# Substitutions in an antibody Fv against a YCII-related protein

The target is a bacterial YCII-related domain-containing protein, or possibly one domain of it. The site is a stretch of strands with neighbouring helix and loop residues, and the binder is an antibody Fv. All structures and binding effects described here are computed rather than measured.

Target sequence: MHRKIKLIWDFRGPAASKTAEHHEKHLKEYIAIEKLTLDITGFQDINEMYSIAFMVVEEADMIAVRDALKPHRGEVYSDQ

Starting Fv: VH: EVQLQQSGAELVKPGASVKLSCTASGFTITQYFMHWVKQRPEKGLEWIGRIDPASGETKYDPKFQDKATITADTSSNTAYLQLSSLTSEDTAVYYCAGDDNDGLSYWGQGTTLTVSS VL: DIQMTQSPASLSASVGETVTITCRASGNVWNFLAWYQQKQGKSPQLLVYNANELADGVPSRFSGSGSGTQYSLKINSLQPEDFGSYYCQHHFGSVLTFGGGTKLEIK

In silico complex, binder last:
Amino acid sequence: MHRKIKLIWDFRGPAASKTAEHHEKHLKEYIAIEKLTLDITGFQDINEMYSIAFMVVEEADMIAVRDALKPHRGEVYSDQ
Amino acid sequence: EVQLQQSGAELVKPGASVKLSCTASGFTITQYFMHWVKQRPEKGLEWIGRIDPASGETKYDPKFQDKATITADTSSNTAYLQLSSLTSEDTAVYYCAGDDNDGLSYWGQGTTLTVSS
Amino acid sequence: DIQMTQSPASLSASVGETVTITCRASGNVWNFLAWYQQKQGKSPQLLVYNANELADGVPSRFSGSGSGTQYSLKINSLQPEDFGSYYCQHHFGSVLTFGGGTKLEIK
């Protein structure tokens, strides 16, 4: 079974929202440069001091992306 | 200086409930996931669950889902672990820990709970 | 849920020796794995996160390695202050689990 993995970066502090937004742009650039098959990214403000950025990868790309981009957390992604 | 200060030792009777506390200083608990970990004598560490204090969302190990309730009070910068229907199996040291993206980097001193008739 | 099987359960070694502790996961944890040290009577302390990253202040004689379902903690040139218990923990997904622990005793 080929699962999709959601990789998550946590950003904290007064610049969290701007940092998360900037990081998502970096994730989009990485996807384009590395020609990854999935183009699913985002950022989300949790509160004024905490935001996340994320990308979704195929299992085949997981180790390369994790080693290159150093996400903080990961979980199985459902297309719901 | 980041510190997690836990409430003092508890001696309780079987069937009762107890609420343990973990107060943060040096950071605001909405900045981190707050975890609870159980350690029985001569047993290893067991993850109970965590809370995201920013949203109130919790996750539990299924073994503790009917035993433990994790809450947070952002105004007092305190996380709580409530344990219900206590038995002798709940006798343990309970740790709180702060998750700063590098893992569980900050640990409280532990609270000893003794459940005895 | 992913279970962690840690070995050995106990280990005796002399100061100056190199020791290796291993953890096996029942499913792929994608290097979302940490190592903790617990000295007698103390709270656990983070040593390694993301399989191979040293936490701040951890001596370079500690190192983590592995991938997939197999992970190791290596302690080079064992020091007297290194005795205690060591635990792995994965943090992939929503339920986190610790390994059973390894008690490291100095001969």

Numbering is sequential along each chain. Binder residues are marked heavy or light, and unmarked residues belong to the target. At the start, the heavy chain meets Asp10, Arg12, His72 and Arg73, while the light chain covers the helix from Glu59 to Arg66 and strand residues including Ile5 and Gly74 to Val76. Each round is compared with the best design so far.

## Heavy D52N

The heavy D52N variant, built from the starting design, is predicted to be the stronger binder and is carried forward. In CDR-H2, the aspartate only grazes Ile46 and Tyr50, whereas the asparagine lies against Tyr50 and hydrogen-bonds to it and Arg12. A neutral amide is probably easier to shield from water beside this ring than a carboxylate.

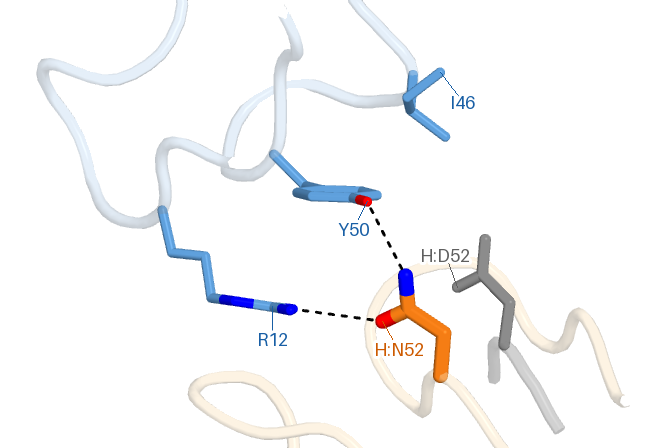
Heavy D52N near Arg12, Ile46 and Tyr50, with the old side chain gray, the new one orange and target residues blue. Each close-up shows one of several predicted models, with close polar atoms joined by dashes; the description keeps to bonds found in a majority of the models.

## Heavy F33H, light W30F

Heavy F33H with light W30F is highly unfavorable for predicted binding. Heavy Phe33 normally rests on Arg73, and light Trp30 covers Glu59, Met62 and Ile63. The variant cannot be placed reliably; either the more polar histidine or the smaller phenylalanine could be responsible.

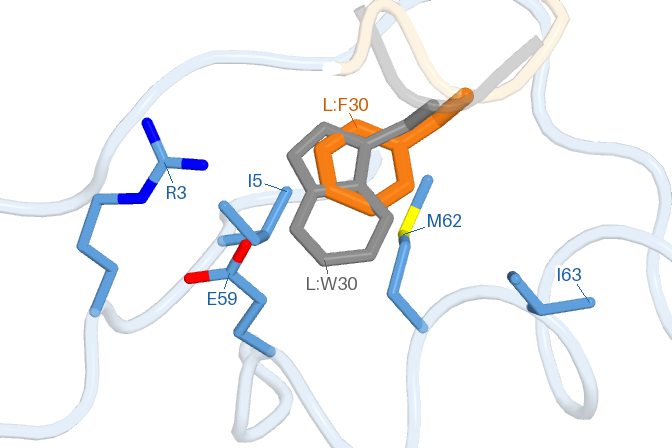
Light W30F near Glu59, Met62 and Ile63.

## Light N31E/F32W

Here light N31E/F32W is examined. Predicted binding is enhanced, and both CDR-L1 substitutions are kept. The glutamate adds a salt bridge to Arg66, which the asparagine merely leans on. The larger tryptophan ring retains Met62, Arg73 and Gly74, and exchanges Arg66 for Pro71 and His72. Charge pairing and broader coverage may both contribute.

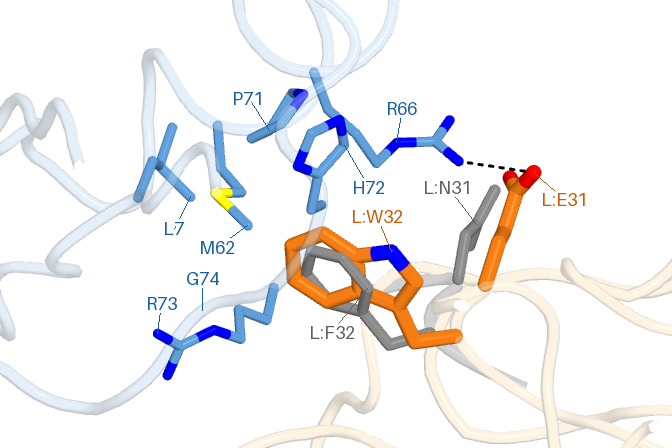
Light N31E/F32W with Met62, Arg66 and Pro71 to Gly74.

## Heavy T30I/A54R, light W32Y/F92L

Predicted affinity for heavy T30I/A54R with light W32Y/F92L falls steeply. The Fv settles in a different pose, with light Tyr32 over by Thr19, His22 and His23, and light Leu92 lacking the phenylalanine's strand contacts. Heavy Ile30 loses a backbone hydrogen bond to Arg12, and heavy Arg54 brings positive charge near that arginine.

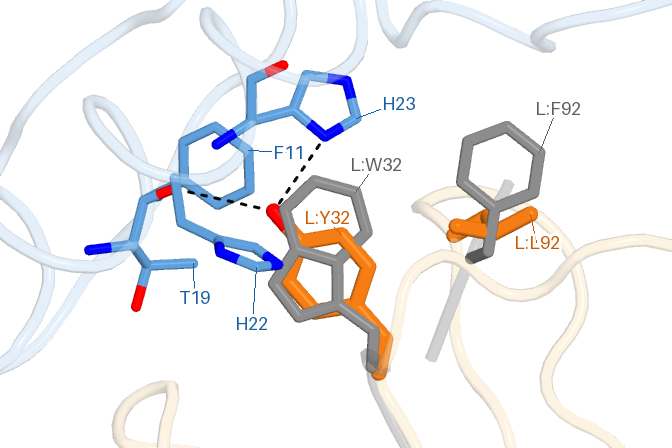
Light W32Y/F92L, with the two binders superimposed, near Thr19, His22 and His23.

## Heavy S55N, light W30F/F92W/G93S

With heavy S55N and light W30F/F92W/G93S in place, the Fv is expected to bind far more loosely. No dependable pose emerges. The substitutions affect contacts with Tyr50, the helix and the strand at once, including CDR-L3, where light Phe92 covers Ile5 and Gly74 to Val76 and light Gly93 bonds backbone to backbone with Gly74.

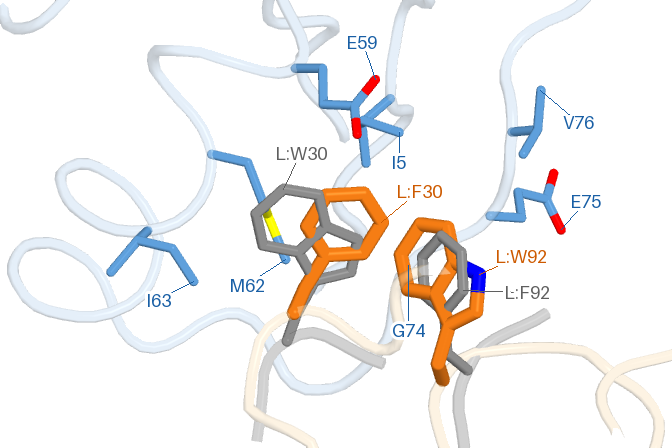
Light W30F/F92W near Ile5, Met62, Ile63 and Val76.

## Heavy F33V/A54F/N101W, light E31D

The variant combining heavy F33V/A54F/N101W with light E31D is modelled as much the weaker binder. Its placement is uncertain. It removes the ring on Arg73, adds bulk near Tyr50 and His72, and shortens the acid paired with Arg66, so no single cause stands out.

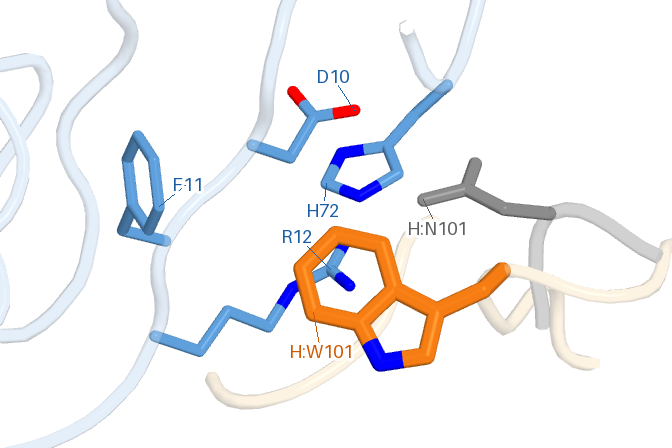
Heavy N101W near Asp10, Arg12 and His72.

## Heavy N101S

Heavy N101S is strongly unfavorable for predicted binding. The CDR-H3 asparagine sits against His72, and with serine the complex has no reliable pose. This position is evidently sensitive, although that modest contact does not explain so large an effect.

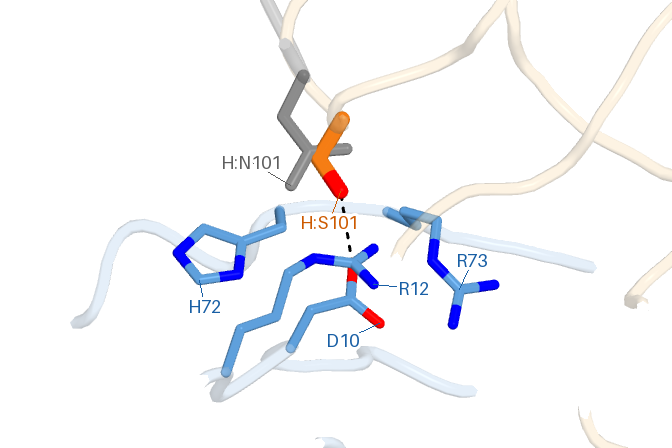
Heavy N101S near Asp10, His72 and Arg73.

## Light F92S/G93K

Here light F92S/G93K is examined. Predicted binding is greatly diminished, and the pose is unresolved. Serine cannot cover Ile5 and Val76 as a phenyl ring does, and lysine may hinder the close backbone approach to Gly74 that glycine allows.

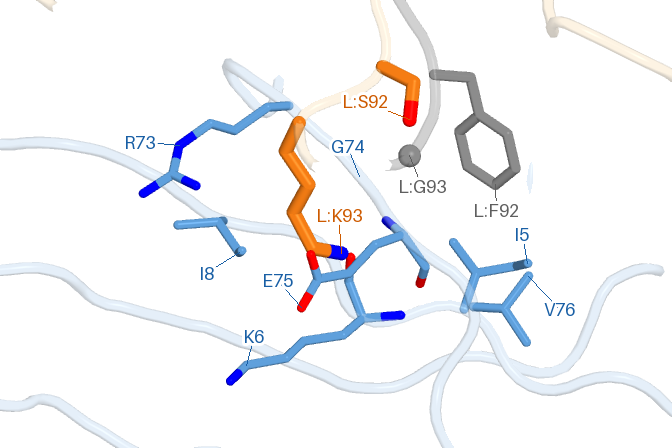
Light F92S/G93K, with the two binders superimposed, near Ile5 and Gly74 to Val76.

## Heavy Y32L/S55A

Predicted affinity for heavy Y32L/S55A goes up, and the pair is carried forward. Heavy position 32 still only brushes Arg12, and heavy position 55 still lies against Tyr50. Shedding a hydroxyl beside that ring may help, but the contacts do not account for the gain.

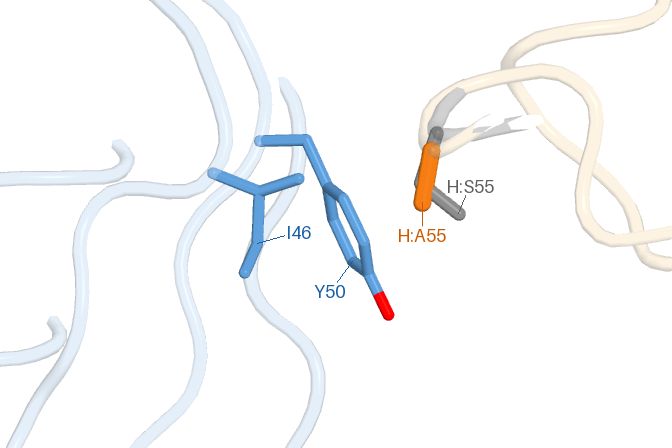
Heavy S55A near Ile46 and Tyr50.

## Heavy A55N/N101D, light F92W/L96V

Once heavy A55N/N101D and light F92W/L96V are introduced, the Fv is predicted to bind much more loosely. Heavy Asp101 gains a salt bridge to Arg12 but faces the like charge of Asp10, previously a hydrogen-bond partner. Heavy positions 52 and 55 both leave Tyr50, and light Trp92 misses Val76. Light position 96 makes no consistent contact either way.

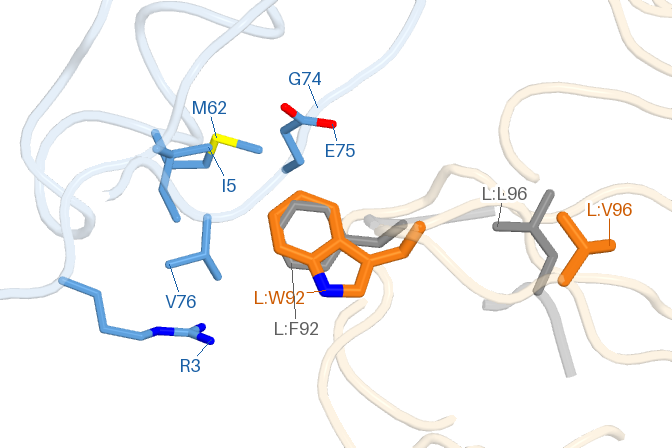
Light F92W/L96V near Ile5 and Gly74 to Val76.

## Heavy Q31W/L32Q/A55I, light F92R

The heavy Q31W/L32Q/A55I, light F92R variant is expected to be by far the weaker binder. It cannot be positioned with confidence. Arginine seems a poor replacement for the ring over Ile5 and Val76, although the substitutions near Arg12 and Tyr50 could also contribute.

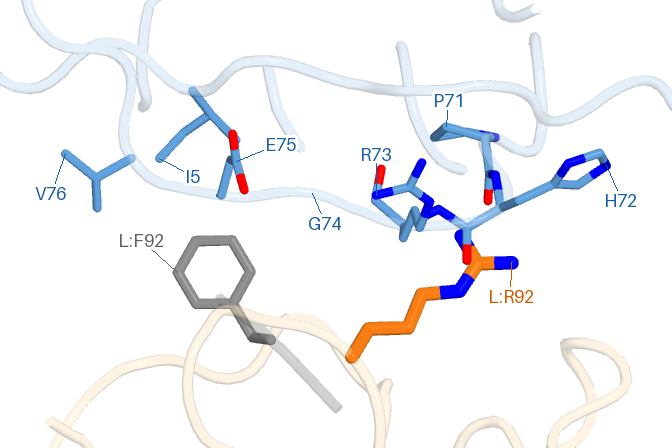
Light F92R, with the two binders superimposed, near Ile5, Glu75 and Val76.

## Heavy L32F/N101R, light E31Y/N50Y

Heavy L32F/N101R with light E31Y/N50Y is very unfavorable for modelled binding. The light tyrosines at 31 and 50 reach Ile63 and Arg66 respectively, but light Trp30 loses its backbone hydrogen bond to Arg66. Heavy Arg101 gives up the bond to Asp10 and scarcely reaches His72, while heavy Phe32 stays peripheral. The added aromatic contacts apparently do not compensate.

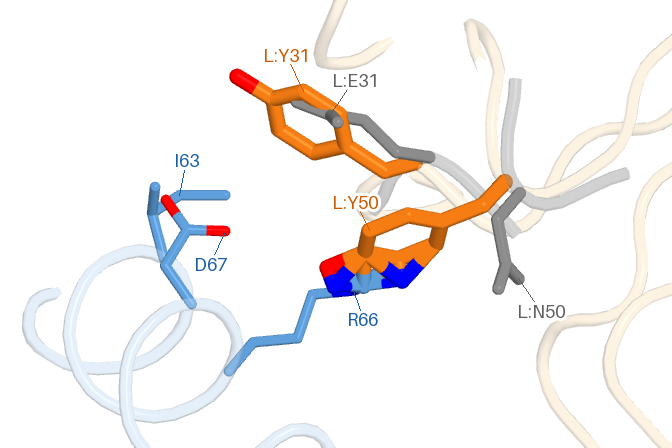
Light E31Y/N50Y near Ile63, Arg66 and Asp67.

## Heavy F33L/N101H, light N50K/S94D

Here heavy F33L/N101H with light N50K/S94D is examined. Predicted binding is severely diminished, with no trustworthy pose. Besides altering the contacts with Arg73, Asp10 and His72, the set puts lysine near Arg66 and aspartate near Glu75, where like charges could repel.

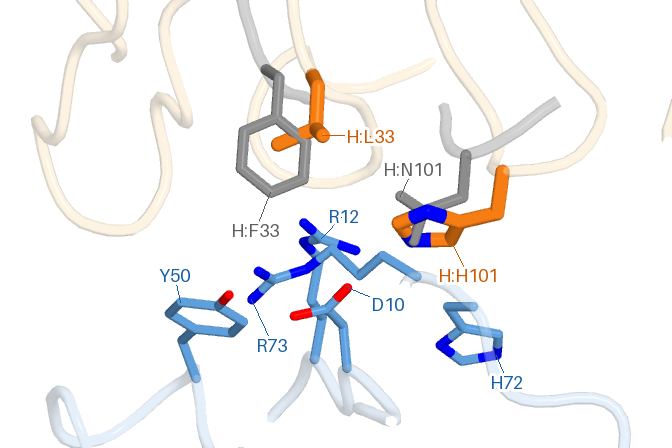
Heavy F33L/N101H near Asp10, His72 and Arg73.

## Heavy T30R/N52D

Predicted affinity for heavy T30R/N52D drops sharply. Heavy Arg30 loses the threonine's backbone hydrogen bond to Arg12 and only skims Asn47. Heavy Asp52 disengages from Tyr50, and heavy Asn101 no longer bonds to Asp10.

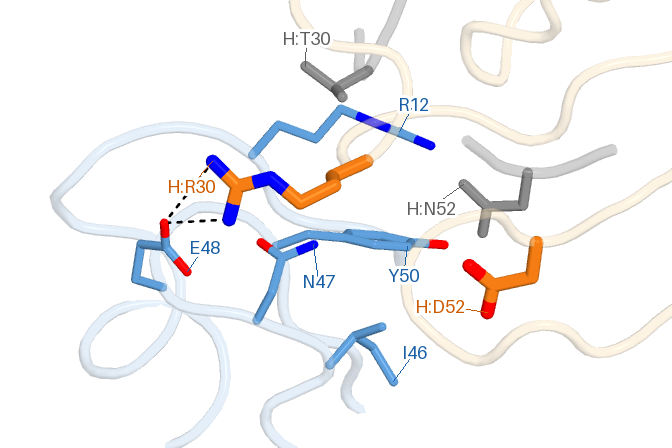
Heavy T30R/N52D near Arg12, Asn47 and Tyr50.

## Heavy N52D

With heavy N52D alone, the Fv is predicted to bind far more loosely. The hydrogen bond to Tyr50 disappears and only a glancing contact remains. This reversal of the first round supports the inference that a carboxylate is unsuitable here, despite the nearby Arg12.

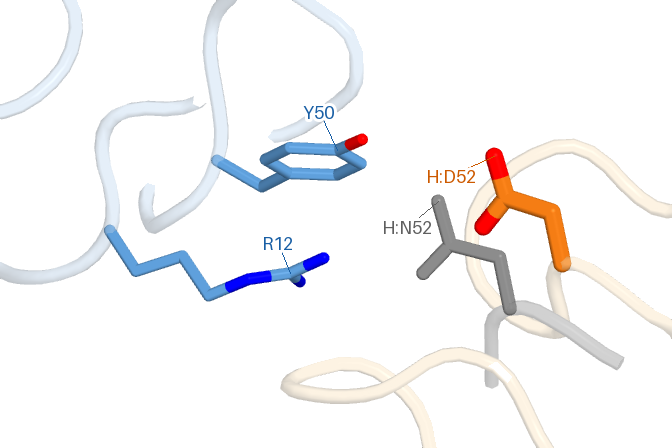
Heavy N52D near Arg12 and Tyr50.

## Heavy L32I/F33H/N52E, light F92G

The heavy L32I/F33H/N52E, light F92G variant is computed to be much the weaker binder. Its pose is undetermined. It again sets an acid beside Tyr50, while removing the phenyl rings from Arg73 and the Ile5–Val76 patch; any of these may matter.

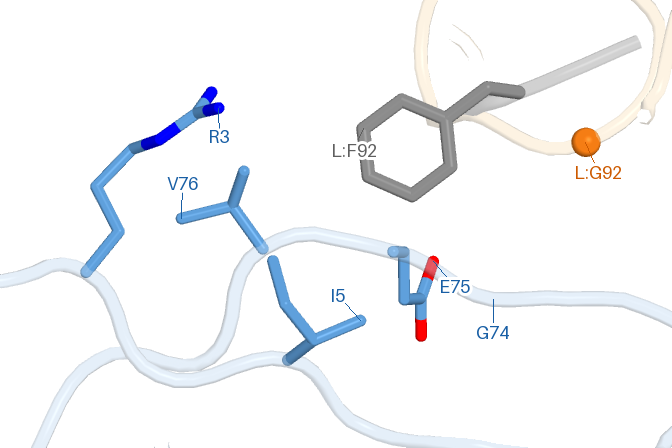
Light F92G near Ile5 and Gly74 to Val76.

## Heavy Q31I/L32Y/N52L/N101G

Heavy Q31I/L32Y/N52L/N101G is favorable for predicted binding and is retained. Heavy Ile31 lies against Arg12 and Tyr50, its backbone hydrogen-bonding to Arg12, and the restored heavy Tyr32 also rests on that arginine. Heavy Leu52 meets Tyr50 without a hydrogen bond, suggesting that neutrality matters more there than polarity.

Heavy Gly101 makes no lasting contact, and heavy Thr30 and Ala54 lose their backbone bonds. Meanwhile, light Trp32 gains a hydrogen bond to the His72 backbone and light Glu31 regains its salt bridge. No substitution can be credited alone, and the contacts leave open why glycine is accommodated where serine was not.

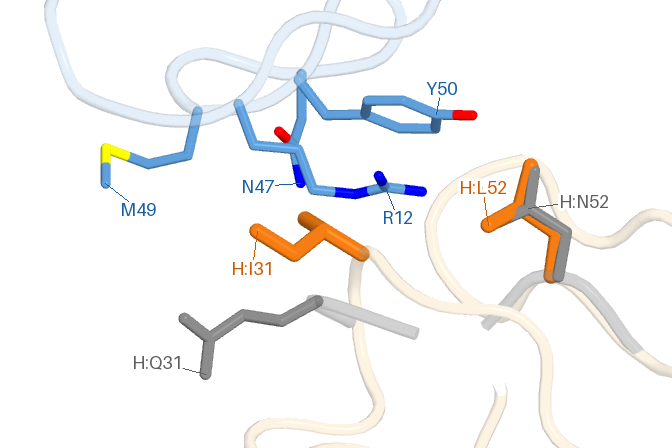
Heavy Q31I/N52L, with the two binders superimposed, near Arg12 and Tyr50.

## The resulting design

The last variant is the best overall, with a confidently modelled interface and predicted binding far stronger than at the start. It carries heavy Q31I/D52L/S55A/N101G and light N31E/F32W.

Final Fv: VH: EVQLQQSGAELVKPGASVKLSCTASGFTITIYFMHWVKQRPEKGLEWIGRILPAAGETKYDPKFQDKATITADTSSNTAYLQLSSLTSEDTAVYYCAGDDGDGLSYWGQGTTLTVSS VL: DIQMTQSPASLSASVGETVTITCRASGNVWEWLAWYQQKQGKSPQLLVYNANELADGVPSRFSGSGSGTQYSLKINSLQPEDFGSYYCQHHFGSVLTFGGGTKLEIK

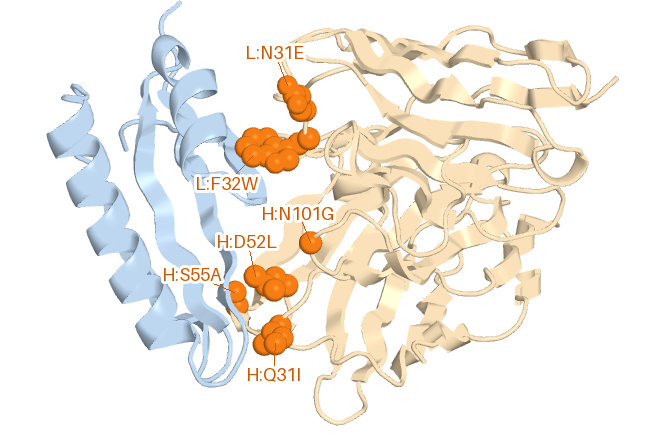
The final complex, with the target pale blue, the binder pale orange and side chains that differ from the start as orange spheres.

## What the target asks of a binder

The predictions favor an aromatic light-chain surface: light Trp30 on the helix, light Trp32 across Met62 and Pro71 to Gly74, and light Phe92 over Ile5 and Val76. Light Glu31 complements Arg66, and light Gly93 bonds to the Gly74 backbone. On the heavy chain, they favor Phe33 against Arg73 and uncharged side chains around Arg12 and Tyr50: isoleucine at 31, tyrosine or leucine at 32, leucine or asparagine at 52, and alanine at 55.

The clearest things to avoid are aspartate at heavy 52 and serine at heavy 101, each tested alone. Every variant replacing heavy Phe33 or light Trp30, Phe92 or Gly93 also fares far worse in prediction, although always with other substitutions present, so the case for keeping them is less direct.